Changing a minibinder against an SCP domain-containing protein

The target is an SCP domain-containing protein: MSCKKGTDDSPGTNDPPVLSTATNINNETLLKLVNDTRLAGCNCGTTVMPPFGALAWSPNLGAAAIGHSKYMASIKTLTHTSANGDNVGARVKATGYNWTSVGENTAVGQSTEVQVFNDWIKSEDHCKNIMNANFKEMGAAKTDNYWVQVFAAK

The starting binder is: QRASASSQPYFKPPHRALWNIFEIIAKNGIGMIGFQDAGAGYDALRDPEAAERFLRRLEREIDEVVPDEELRRRLHEGVEELRRALEEQ

The two are predicted to dock like this:
Amino acid sequence: MSCKKGTDDSPGTNDPPVLSTATNINNETLLKLVNDTRLAGCNCGTTVMPPFGALAWSPNLGAAAIGHSKYMASIKTLTHTSANGDNVGARVKATGYNWTSVGENTAVGQSTEVQVFNDWIKSEDHCKNIMNANFKEMGAAKTDNYWVQVFAAK
Amino acid sequence: QRASASSQPYFKPPHRALWNIFEIIAKNGIGMIGFQDAGAGYDALRDPEAAERFLRRLEREIDEVVPDEELRRRLHEGVEELRRALEEQ
Repeated sequence: MSCKKGTDDSPGTNDPPVLSTATNINNETLLKLVNDTRLAGCNCGTTVMPPFGALAWSPNLGAAAIGHSKYMASIKTLTHTSANGDNVGARVKATGYNWTSVGENTAVGQSTEVQVFNDWIKSEDHCKNIMNANFKEMGAAKTDNYWVQVFAAK
Repeated sequence: QRASASSQPYFKPPHRALWNIFEIIAKNGIGMIGFQDAGAGYDALRDPEAAERFLRRLEREIDEVVPDEELRRRLHEGVEELRRALEEQ
């Protein structure tokens, strides 16, 4: 019925260092919040989303998220549109990722991965992106207080 | 905290058509059609023979487990849209 809420009690992990410092988030923390909810299922608004498979992190999607978070921070505006008119699909393709499906969540003002995840999952449309069974991979990033989360499948 | 915005997801047409079918199923409480792994359905669309097997299975499940005639008709229309999209890719 209701979606699993994230907590600040991140599971212990000894993951090796990744080039995630460019994303300015804890990639593993956000990915785990997403995957716990996908594996449990949840209701996105009135839409019942059954359990789905976990997403894998994609550096290409991370790169798209980094670029767009920097853009939004530079103009201090939430948008799904780049300065050149590109949408998330074009940004992801520019990294070399040839998607069959792609989606994007954005946010501004949240301080932690738990906060932004909980805000997204409470929103029907953001929740549907998180719970979309078509997606296989995720990336995300933050610049200043602007967050981008990108989903895709090849 | 602060504001957020989502985009509607972008799909290649076959994946969009299947997404629409699953939305109808979910909104009408038809969780027992045997689609416990919706990801397998999307994966099947990447291979023409697997896609046809999946579509035939989906049609059988619709006929077998969806009692409402109007809802069955809507779901079959979705399957035909999915077939057309697969033929066009």

All structures and binding effects here are predictions from computer-generated interfaces, not measurements.

The first design makes R2L, S6H and Y10F. In the starting binder, loop residue R2 touches target G109, S6 meets target H80, D125 and H126, and strand residue Y10 lies against target N87, V88, W99 and V102. The predicted hold is looser, so the start remains the parent, the design on which changes are made. No reliable pose emerges to show which change is responsible.

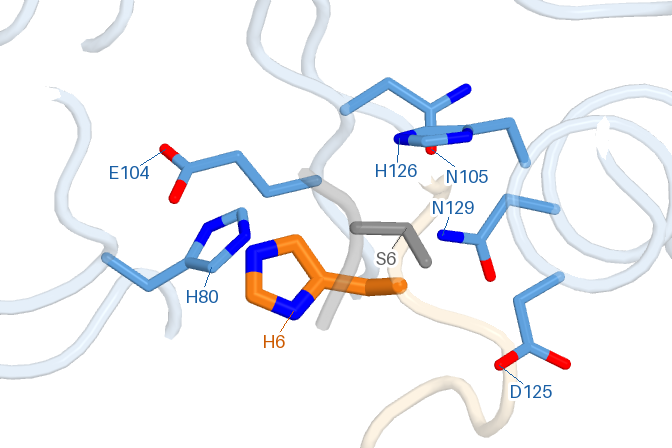
S6H overlaid on the parent's pose near target H80, D125 and H126, with the old side chain gray, the new orange and target residues blue. Throughout, dashed lines are the polar contacts of just the one model drawn; only those that persist from model to model count as bonds in the text.

H15Q changes a first-helix histidine that only grazes target T100 and N134. With it, binding is predicted to go up, and the change is kept. Q15 settles against both residues, perhaps because a flexible amide fits this polar patch better than a ring.

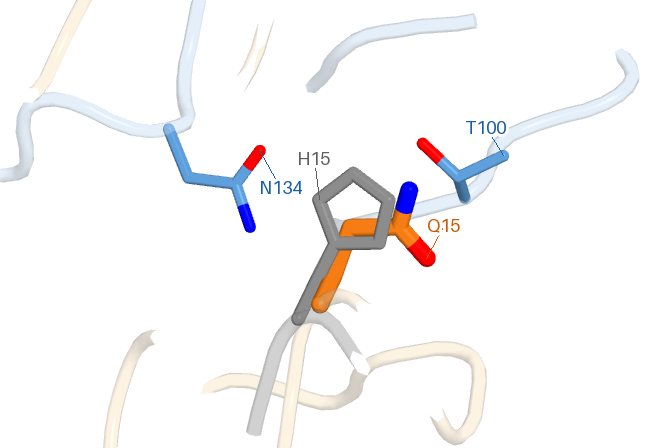
H15Q beside target T100 and N134.

R2Y, Y10E and E23D come together. Binder R2 and E23 form salt bridges with target D119 and K128 respectively, while Y10 covers the patch around target W99. Predicted affinity sinks far below the parent's, and the changes are dropped. The pose is uncertain, but removing arginine's charge and putting a carboxylate on a largely nonpolar patch are both plausible costs.

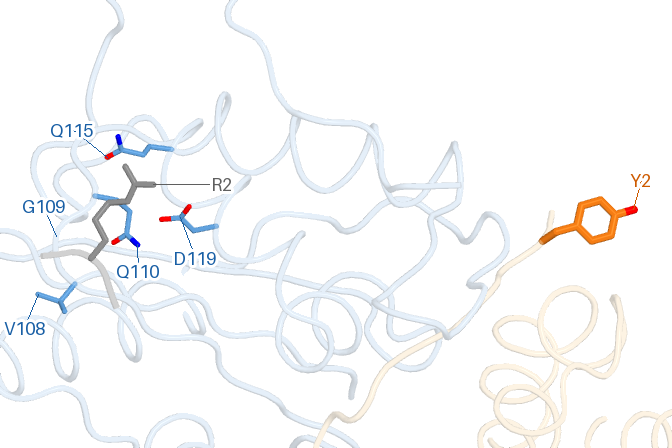
R2Y overlaid on the parent's pose near target G109, Q110 and D119.

Q8D and P9I alter the binder's strand, where Q8 brushes target D125 and P9 sits loosely by target G103, F135 and their neighbors. The modelled grip is firmer, and both are carried forward. D8 touches target H80 and makes backbone hydrogen bonds to E104 and N129, while I9 packs against G103 and F135, though binder A5 loses its bonds to target H80 and T106. Isoleucine generally suits a strand better than proline, which may help, but neither change is tested alone.

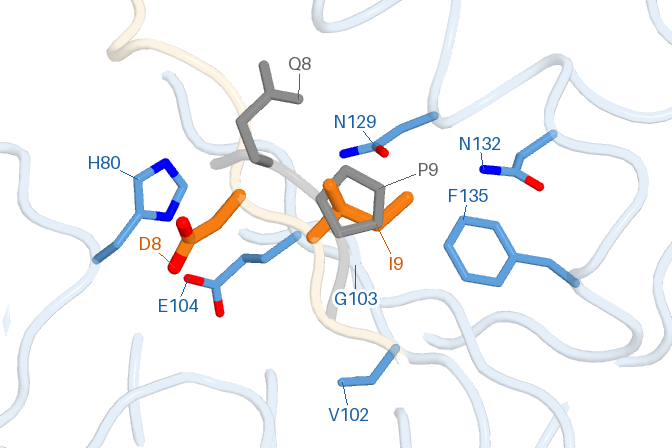
Q8D and P9I among target H80, G103, E104, N129 and F135.

Next come S7L, Y10M and Q36I. Binder S7 hydrogen-bonds to the backbone of target D125, Y10 reaches target V88 within its patch, and second-helix Q36 touches target P50. The predicted hold is much looser, and the parent stays. L7 cannot make serine's bond, M10 misses V88, and both I36 and binder F35 lose P50. These losses may add up.

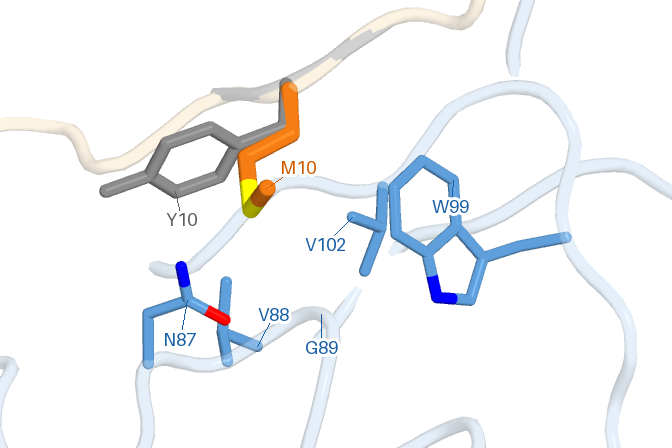
Y10M beside target N87, V88, W99 and V102.

F11L replaces a strand residue resting on target S101 and N134. Binding is expected to stay about flat, and F11 is retained. Leucine reaches the same two residues, suggesting that this contact does not require an aromatic ring.

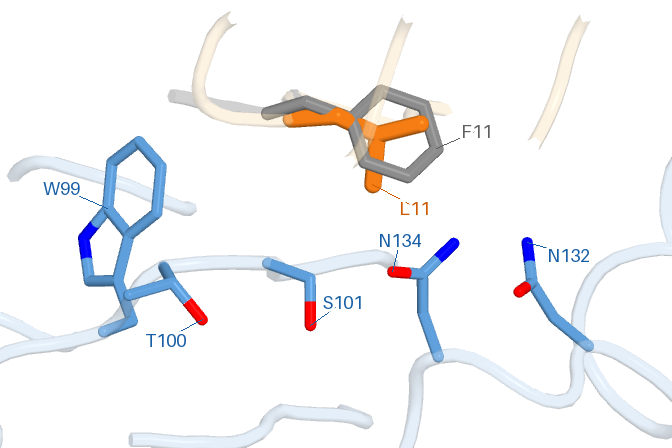
F11L near target S101 and N134.

S7L returns with D8E and F11Q. In the parent, S7 bonds to target D125, D8 to target E104 and N129, and F11 touches target S101 and N134. Computed affinity falls far below the parent's, so none is kept. L7 again lacks its hydrogen bond, E8 loses N129 and has its charge near E104, and Q11 loses N134. Leucine at position 7 is a suspect, having appeared in two large declines, but it is never isolated.

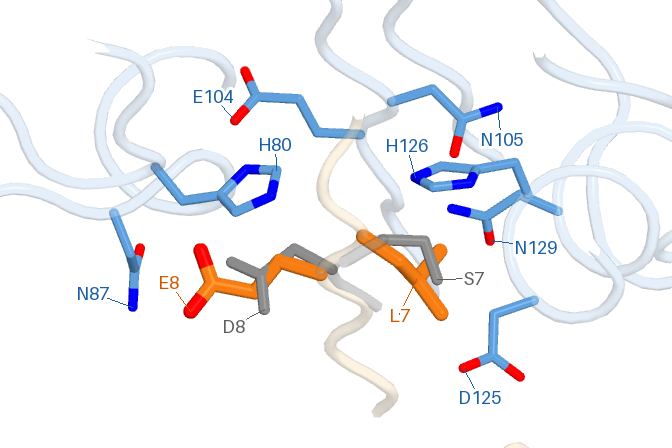
S7L and D8E near target H80, E104, D125 and N129.

Q36F puts an aromatic ring in place of the glutamine touching target P50. It yields a binder predicted to grip less firmly, and is set aside. F36 finds no lasting contact and binder F35 loses P50, despite new backbone bonds in the binder's opening loop. The design containing Q36I also lost P50, so glutamine may help seat this part of the helix.

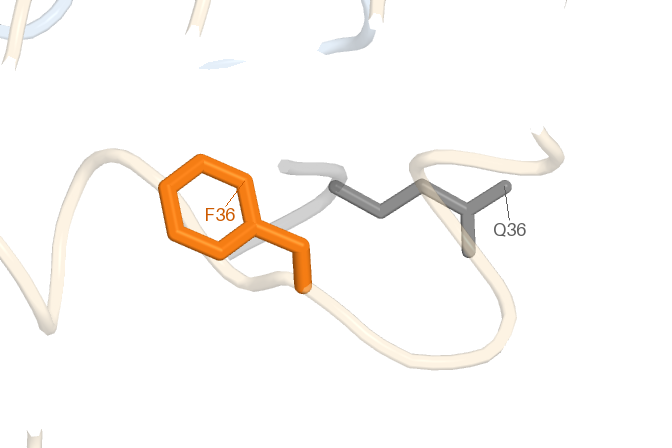
Q36F, with the parent overlaid on the new pose and no target residue close enough to draw.

Y42M changes a second-helix tyrosine lying across target A133 and N134. The modelled hold loosens, and Y42 stays. Methionine keeps only N134, probably because a thin chain covers less surface than a broad ring.

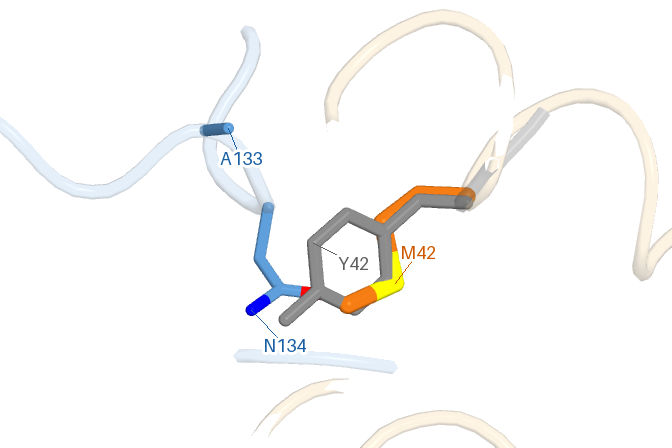
Y42M beside target A133 and N134.

F11I, F35V and R46D are combined. Binder F11 touches target S101 and N134, F35 touches target P50, and R46 hydrogen-bonds to the backbone of target K154. Binding is predicted to go down sharply, and the parent stands. There is no dependable pose to inspect, though valine has less reach than phenylalanine and aspartate cannot replace arginine as a hydrogen-bond donor.

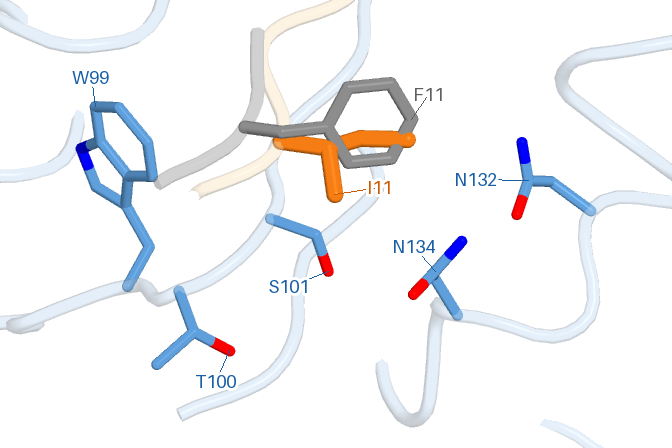
F11I near target S101, N132 and N134.

G29R gives a long, charged side chain to a binder loop position with no regular target contact. Predicted affinity rises above the parent's, and R29 is carried forward. It only skims target T46 and V48, so the contacts do not really explain the gain.

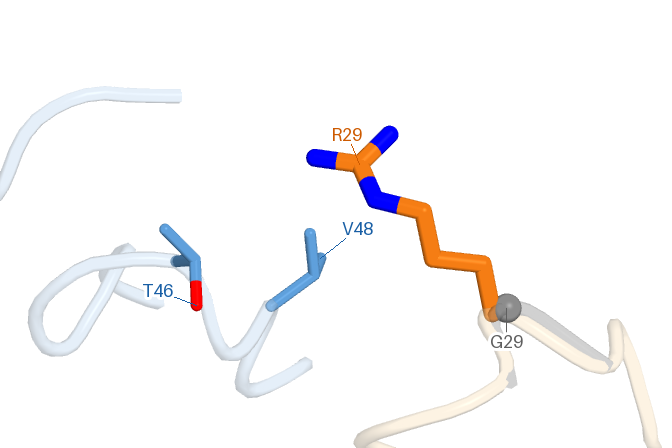
G29R near target T46 and V48.

Y10I, F11Y and W19G change three aromatics. Binder Y10 covers the patch including target V88, F11 touches target S101, and first-helix W19 touches target N132. This design is expected to grip less firmly and is discarded. Y11 adds contact with target N134 and a hydrogen bond to N132, but I10 misses V88 and G19 leaves the interface. The lost packing, or glycine's tendency to weaken helices, may outweigh the additions.

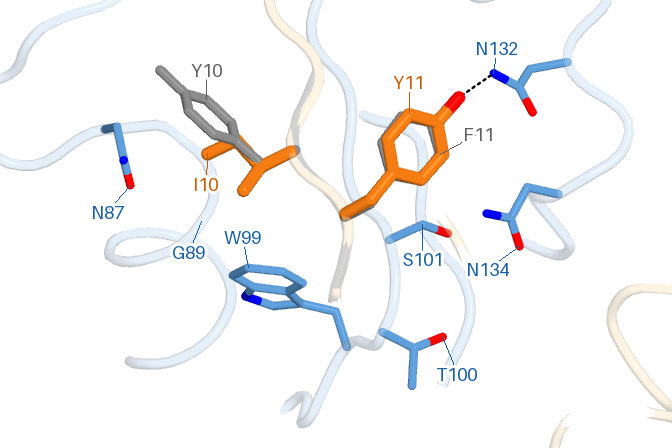
Y10I and F11Y among target N87, W99, S101, N132 and N134.

D8S removes a negative charge near target E104, at a residue that touches target H80 and bonds through its backbone to E104 and N129. The predicted effect is a looser hold, so D8 stays. Serine keeps the packing and both bonds, while binder R2 loses target G109, Q110 and D119. D8E also accompanied loss of that salt bridge, so aspartate may help position the opening loop.

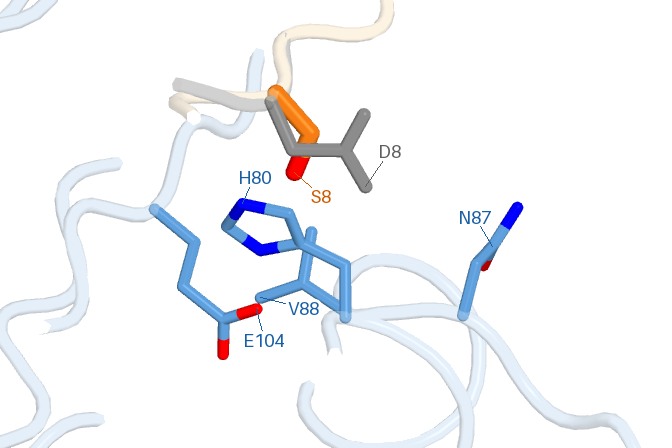
D8S near target H80, N87 and E104.

W19Q and A26Q alter the first helix, where W19 rests on target N132 and A26 just reaches target T47. Computed binding goes down, and neither is kept. Q26 now packs against T47, but Q19 hardly meets N132 and binder E23 loses its salt bridge to target K128, which may account for part of the decline.

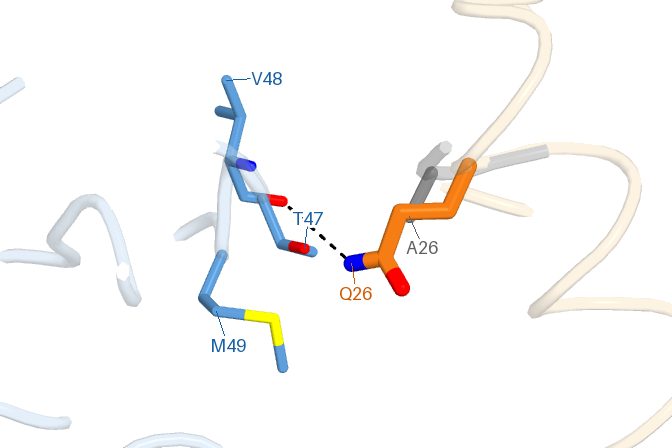
A26Q beside target T47, V48 and M49.

F35L shrinks a second-helix residue that sits against target P50 and F52. Expected affinity drops below the parent's, and F35 stays. Leucine holds neither contact, suggesting that this nonpolar patch needs the ring's reach.

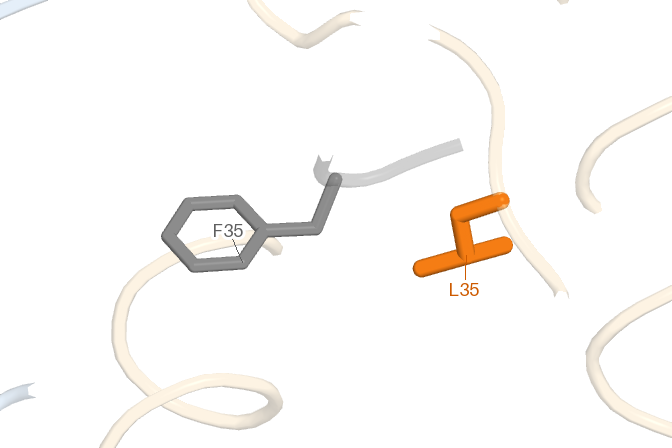
F35L, with the parent overlaid on the new pose and no target residue close enough to draw.

S4A, W19H and R46K change residues that respectively touch target A107, touch target N132 and bond to the backbone of target K154. They yield a binder predicted to grip more firmly, which becomes the parent. A4 and K46 preserve the old contacts and H19 only brushes N132, so the contacts leave the gain unexplained, and no single change can take credit.

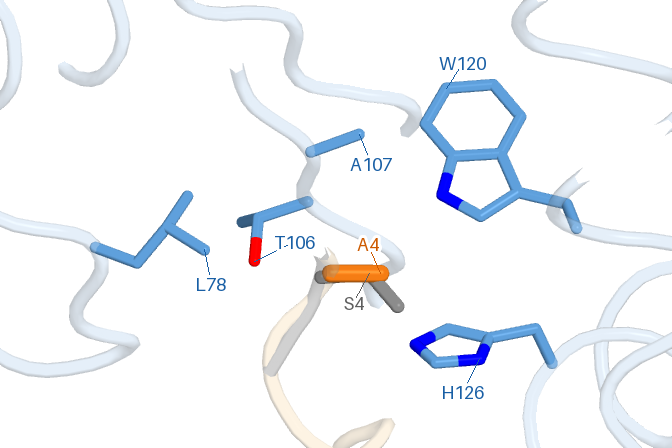
S4A near target L78, T106 and A107.

F35L is tried on this new parent, where F35 still lies against target P50 and F52. The modelled hold is again looser, and the change is dropped. L35 merely grazes P50, supporting the idea that leucine is too short here.

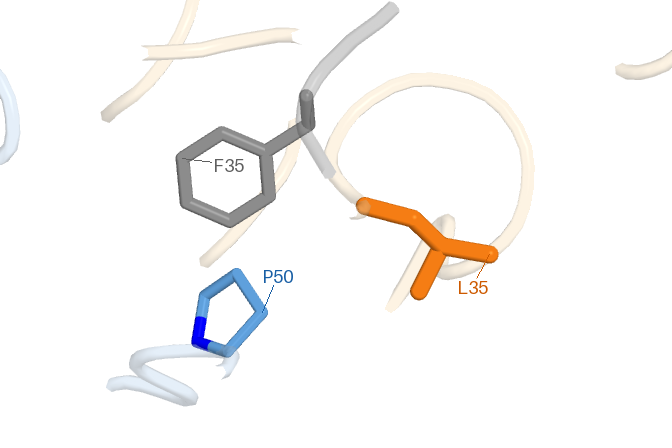
F35L near target P50, with the parent overlaid on the new pose.

The best design carries S4A, Q8D, P9I, H15Q, W19H, G29R and R46K. It is predicted to bind far better than the start, with a confidently modelled interface.

Its sequence is: QRAAASSDIYFKPPQRALHNIFEIIAKNRIGMIGFQDAGAGYDALKDPEAAERFLRRLEREIDEVVPDEELRRRLHEGVEELRRALEEQ

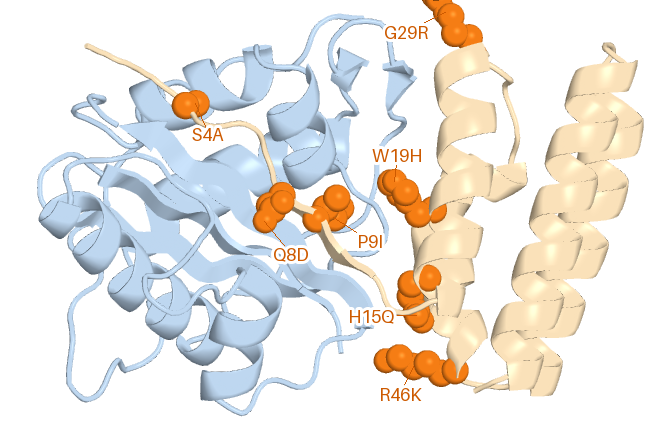
The final complex, with the target pale blue, the binder pale orange and side chains that differ from the start as orange spheres.

The predictions favor a binder whose residues 8 to 12 pair, backbone to backbone, with the target strand from T100 to E104. Along this stretch they favor aspartate at 8, isoleucine at 9 against target F135, tyrosine at 10 over target V88 and W99, and phenylalanine or leucine at 11. On the helices, they favor glutamine at 15 by target T100 and N134, glutamine at 36, and aromatic rings at 35 for target P50 and F52 and at 42 for target A133 and N134.

The best model also keeps the hydrogen bond from binder S7, a basic side chain at 46, and salt bridges from binder R2, E23 and D43 to target D119, K128 and K136, though none of these positions is tested alone. The clearest things to avoid are slimmer side chains at 35 or 42, serine at 8 and phenylalanine at 36. Replacing S7 or Y10 also looks unfavorable, although that evidence comes only from combined changes.